Side-chain swaps in a minibinder against SsrA-binding protein

The target was SsrA-binding protein from Cytophaga hutchinsonii.

Target sequence: MSTKEIVKNVNIKNKKASFEYEFLEKYEAGIVLKGTEIKAIRMSKASISEAYCLFDNEELWIKNMNISSYDKGSFYNHDPLSARKLLLRKAELKKLFMHSKEKGLTIIALRLFTNERGYAKIEIALAKGKKLYDKRESIKSKDNEREMQRIRI

Starting binder: ESRVRRLMREQAGRVANNDFDEPDIARQAARVMIEGLRKRGVSPREAAENAAEVLKDNPKLLKAFLELLQ

All structures and effects on binding are a model's plausible estimates, and none was measured.

1. The binder was changed by Arg5Leu + Glu22Asp, and the predicted result was enhanced binding. Position 5, in helix 1, made no lasting target contact either way. In the loop, the shorter Asp22 kept the glutamate's packing and salt bridge with target Arg89, so the contacts did not explain the gain. This mutant replaced the starting binder as the reference, the design to beat.

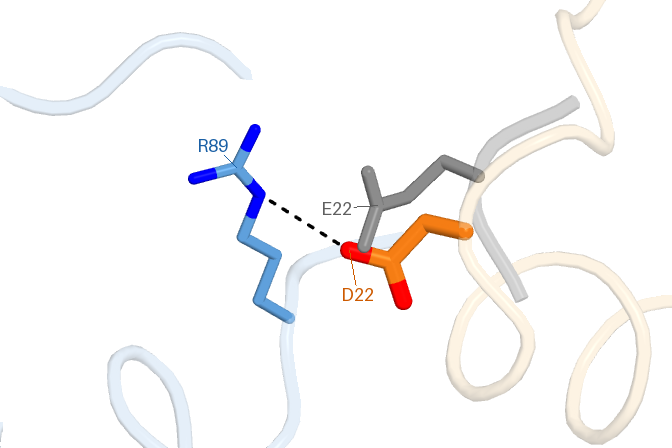
Glu22Asp beside target Arg89, with the old side chain gray, the new one orange and target residues blue. Throughout, dashed lines are the polar contacts of just the one model drawn; the description keeps to bonds found in a majority of the models.

2. With Arg14Leu + Asn18Val + Lys60His, modelled binding got worse. Leu14, in helix 1, kept the backbone hydrogen bond to target Leu33 but leaned on Lys34 instead of Val32. Loop residue 18 still touched target Leu87, and position 60 stayed off the interface. No cause was evident, and the reference stood.

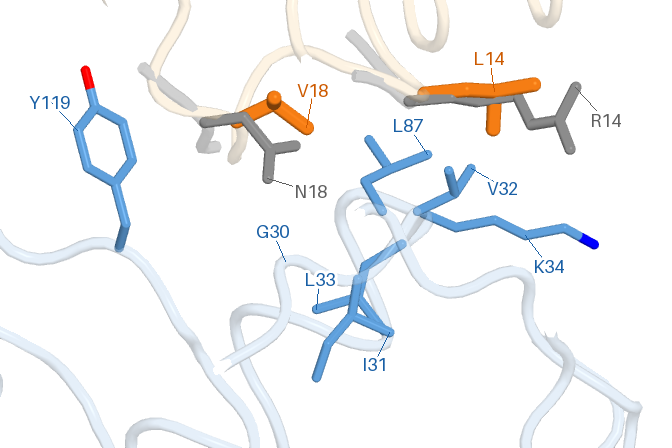
Arg14Leu and Asn18Val near target Val32, Leu33, Lys34 and Leu87.

3. The predicted affinity of Arg14Leu + Asn18Val + Phe20Thr was far higher than the reference's. Leu14 and Val18 behaved as in mutant 2, and neither residue at 20 held the target. Binder Asn17, however, traded its hydrogen bond to the target's Ala120 backbone for one to Arg42. Binder Asp19 gained a hydrogen bond to target Asn115, and Ile25 reached target Arg89. Thr20 may have let the loop settle differently, though mutant 2 also differed by carrying His60. All three swaps entered the new reference.

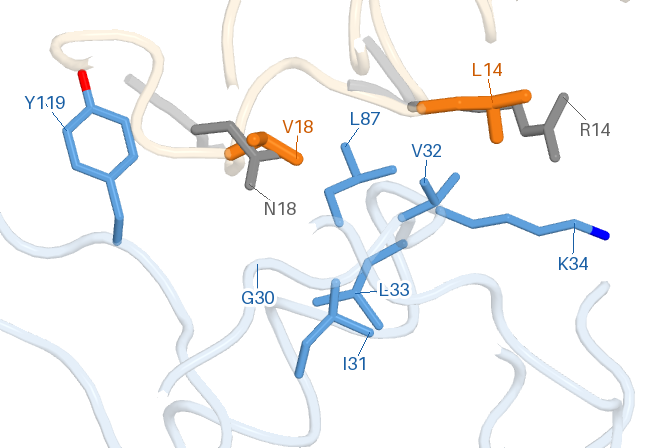
Arg14Leu and Asn18Val with target Val32, Leu33, Lys34 and Leu87.

4. The model suggested that Leu14Met + Asp24Thr + Ile25Ala greatly hindered recognition. Met14 touched target Val32 and Lys34 but lacked the backbone bond to Leu33. In helix 2, Thr24 only grazed target Arg89, whereas aspartate had lain against Arg89 and Lys90 and hydrogen-bonded to the Lys90 backbone. Ala25 lost isoleucine's hold on target Leu88 and Arg89. The loop's bonds to target Arg42 and Asn115 also disappeared.

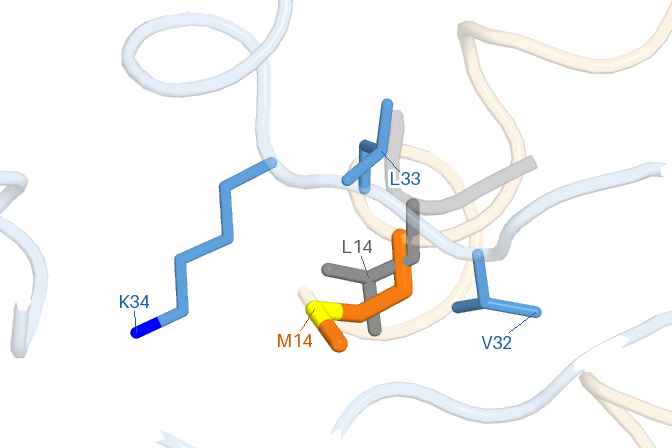
Leu14Met beside target Val32, Leu33 and Lys34.

5. Val18Leu + Asp24Tyr brought a large predicted impairment. Leu18 added target Gly30 to its Leu87 contact, and Tyr24 spread across target Leu88, Arg89 and Lys90. Yet the bonds to the Lys90 backbone, Arg42 and Asn115 were lost. Extra packing and a new salt bridge from binder Asp21 to target Arg117 apparently could not compensate.

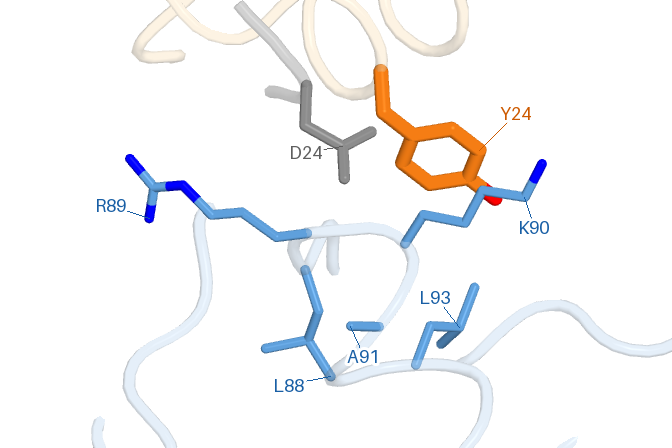
Asp24Tyr near target Leu88, Arg89 and Lys90.

6. For Leu14Val + Asp24Glu + Ala29Glu, computed binding got much worse. The model could not place the binder reliably, so explanations were tentative. Glu24 kept the charge but lengthened the side chain, while Glu29 put a charge in helix 2 where alanine had brushed the target's nonpolar Leu87.

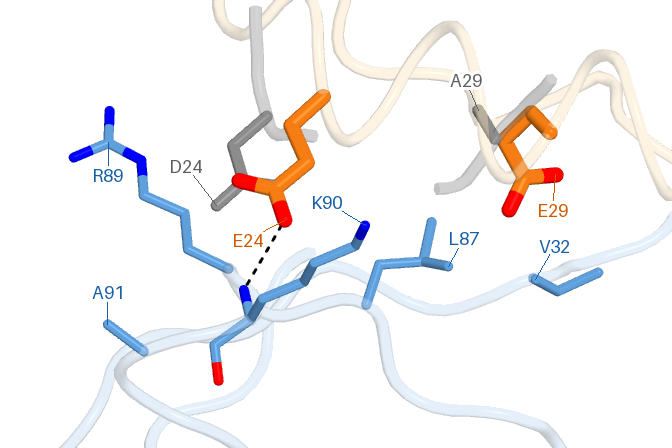
Asp24Glu and Ala29Glu near target Leu87, Arg89 and Lys90.

7. The Leu14Gly + Val18Gly + Asp22Glu mutant had far lower predicted affinity. Gly14 kept the backbone bond to target Leu33 but lost Lys34, and Gly18 scarcely reached Leu87. The bonds to target Arg42 and Asn115 broke again. Since Glu22 retained its salt bridge with target Arg89, the glycines, which remove packing and loosen a backbone, were the likelier cause.

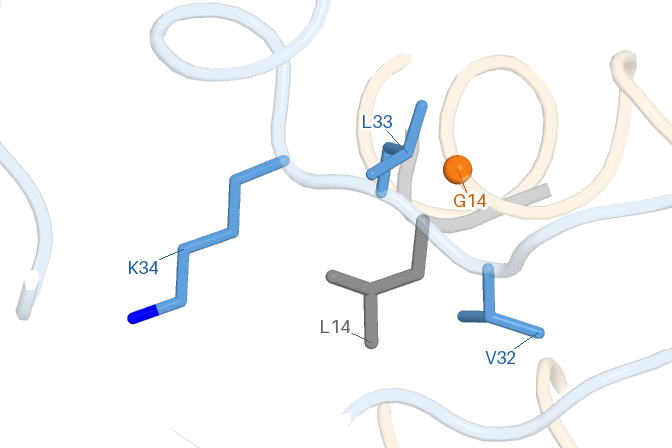
Leu14Gly beside target Val32, Leu33 and Lys34.

8. In the model, Asp19Leu + Asp24Ala severely hindered recognition. No dependable binding arrangement emerged. In the reference, Asp19 had hydrogen-bonded to target Asn115, paired with Arg117 and rested on Tyr119. Both swaps removed a carboxylate from beside positively charged target residues, a plausible reason for the decline.

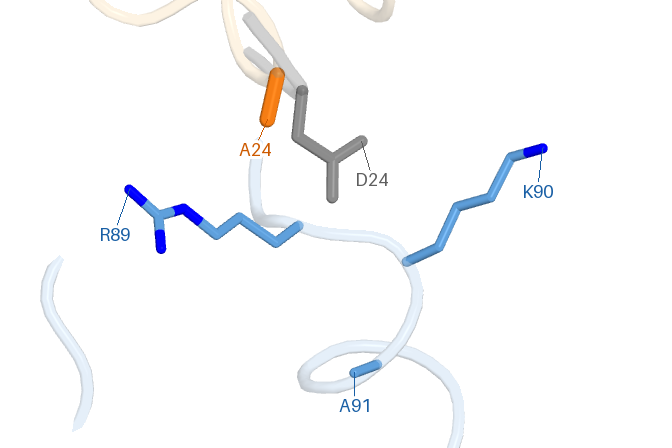
Asp24Ala near target Arg89, Lys90 and Ala91.

9. The binder was changed by Val18Trp + Asp22Glu + Ile25Val, and a large impairment was predicted. Its position on the target became uncertain. Tryptophan may have been too bulky for valine's place against target Leu87, and Val25 offered less surface to Leu88 and Arg89. Glu22 had maintained its salt bridge in earlier designs and was less suspect.

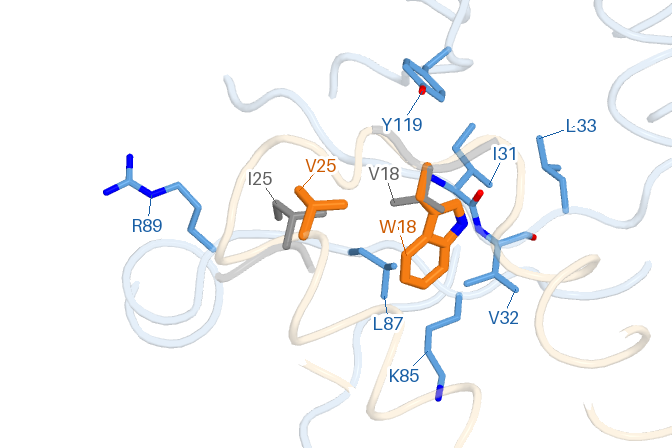
Val18Trp and Ile25Val laid onto the reference's pose, near target Leu87 and Arg89.

10. With Ala16Met + Asp24Ser + Val32Leu, expected binding fell sharply. Met16, in the loop, reached target Ile38. Ser24 kept the bond to the target's Lys90 backbone but lost the surrounding packing. In helix 2, Leu32 still touched target Lys85 but left target Val32. Hydrogen bonds to target Leu33, Arg42 and Asn115 vanished too, so preserving the Lys90 bond was seemingly not enough.

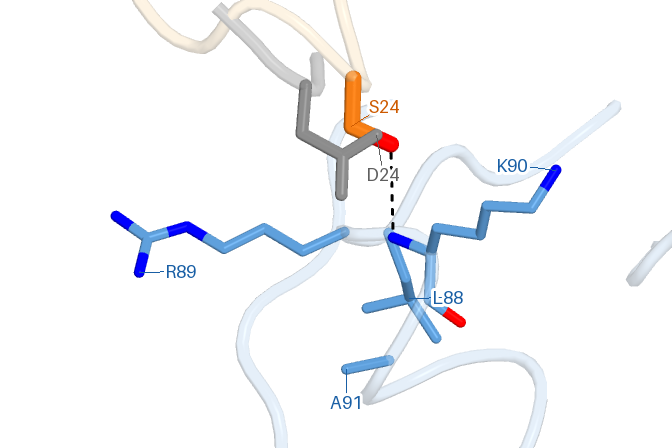
Asp24Ser near target Leu88, Arg89 and Lys90.

11. Modelled affinity for Ile25Ala + Val32Ala was far below the reference's. Ala25 no longer held the target, and Ala32 only skimmed target Val32, Lys85 and Leu87. Binder Val18 also left Leu87, and the bonds to target Arg42 and Asn115 were lost. The two branched side chains in helix 2 probably helped seat the loop as well.

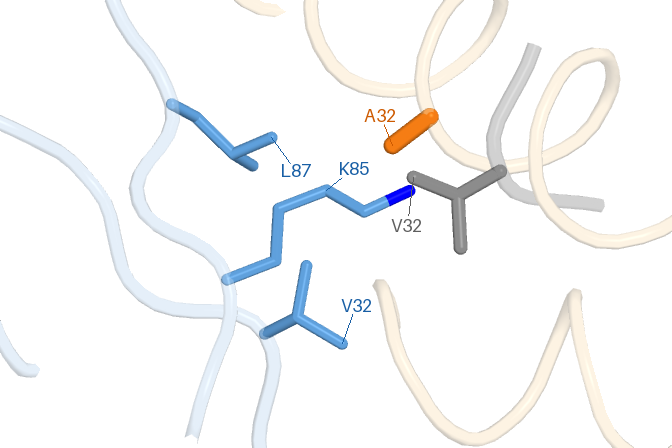
Val32Ala facing target Val32, Lys85 and Leu87.

12. The model suggested that Ile25Ala + Gln28Ala + Ala29Asp strongly hindered recognition. It found no convincing placement. Binder Gln28 had made only glancing contacts, so removing the Ile25 packing or bringing a charge near target Leu87 seemed more likely to matter.

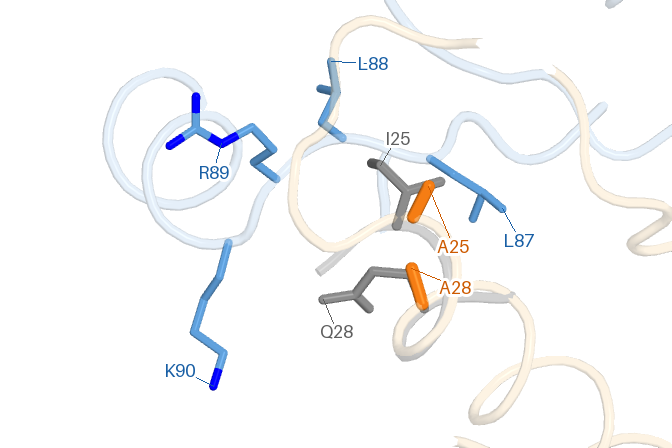
Ile25Ala and Gln28Ala laid onto the reference's pose, near target Leu87, Leu88, Arg89 and Lys90.

13. Asn17Glu + Leu37Ile impaired predicted binding. Glu17 stayed on target Ile38, turned the Arg42 hydrogen bond into a salt bridge and added a backbone bond to Ala120. Position 37 remained off the interface. These contacts looked favorable, but binder Glu35 now lay near target Glu59, and repulsion may have offset them.

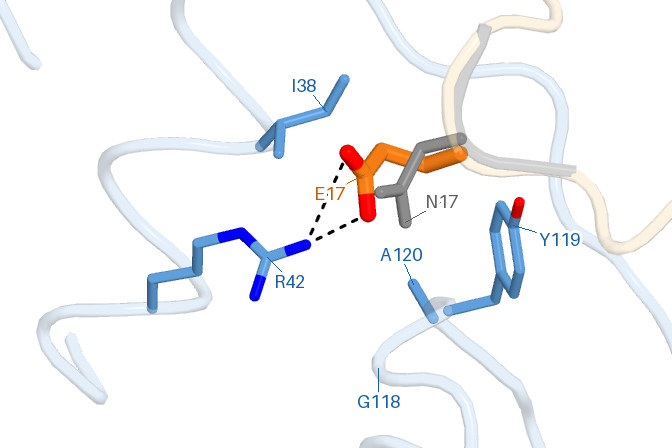
Asn17Glu among target Ile38, Arg42 and Ala120.

14. For Asn17Gly + Asp19Lys, computed binding got far worse. The binder could not be positioned with confidence. Gly17 had no side chain to offer target Ile38 or Arg42, and Lys19 put a positive charge where aspartate had paired with target Arg117. Either could have unseated the loop.

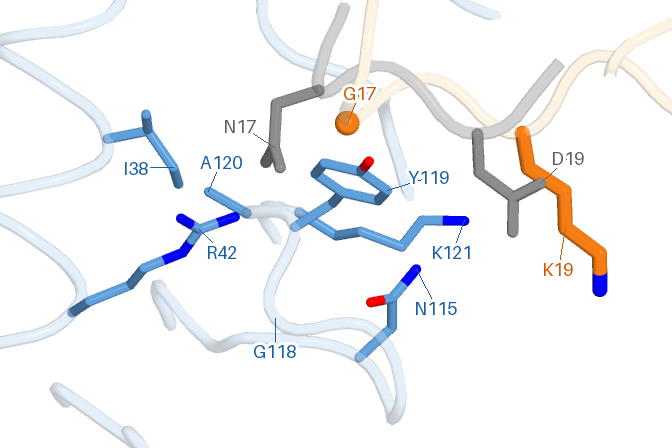
Asn17Gly and Asp19Lys near target Ile38, Arg42, Asn115 and Tyr119.

15. The predicted affinity of Asn17Gln + Ile25Lys + Ala29Val was much lower. The geometry of the complex was again unresolved. Lys25 would bring a positive charge toward target Arg89, a plausible liability, although the longer Gln17 and bulkier Val29 could not be excluded.

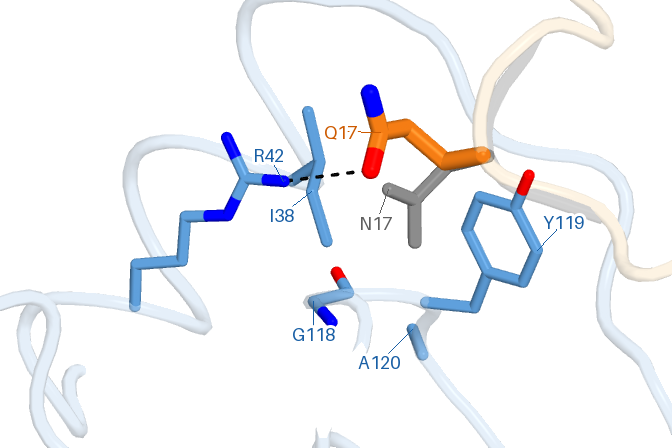
Asn17Gln near target Ile38 and Arg42.

16. According to the model, Leu14Phe + Asp19Gly greatly hindered recognition. Phe14 preserved leucine's contacts with target Leu33 and Lys34. Gly19 lost the bonds to target Asn115 and Arg117 and made only faint contact with Tyr119 and Lys121, pointing to the missing aspartate as the probable cause.

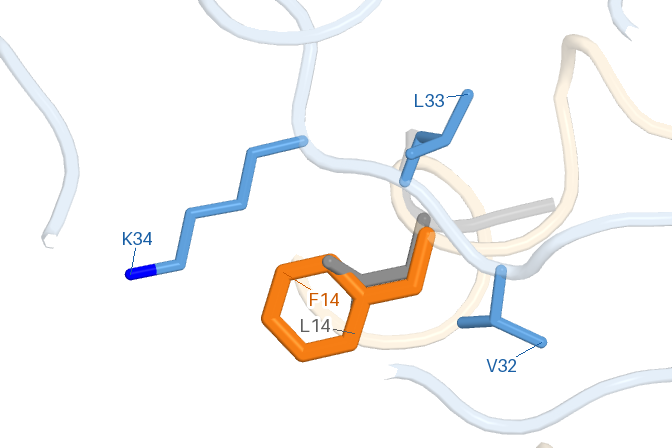
Leu14Phe beside target Val32, Leu33 and Lys34.

Mutant 3 remained the best design, carrying Arg5Leu + Arg14Leu + Asn18Val + Phe20Thr + Glu22Asp. Its interface was modelled with confidence, and its predicted binding was far better than the starting binder's.

Final binder: ESRVLRLMREQAGLVANVDTDDPDIARQAARVMIEGLRKRGVSPREAAENAAEVLKDNPKLLKAFLELLQ

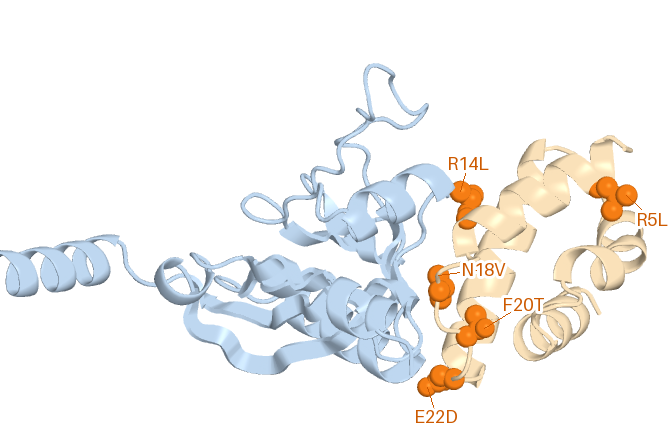
The final complex, with the target pale blue, the binder pale orange and side chains that differ from the start as orange spheres.

For this target, the predictions favored polar and acidic binder residues facing its positive charges: Asn17 at Arg42, Asp19 at Asn115 and Arg117, Asp22 at Arg89 (where glutamate also paired), and Asp24 at Arg89 and the Lys90 backbone. They also favored medium-sized nonpolar side chains: Leu14 on target Lys34, with its backbone bonded to Leu33; Val18 on Leu87; Ile25 on Leu88 and Arg89; and Val32 on target Val32 and Lys85. Thr20 accompanied the best loop arrangement without gripping the target itself.

The predictions disfavored replacing binder Asp19 or Asp24, shrinking the nonpolar anchors, enlarging Val18, and placing charge at 25 or 29. Because every mutant combined swaps, these preferences are inferences. Added contacts did not make up for losing the hydrogen bonds to target Arg42 and Asn115 in any modelled mutant.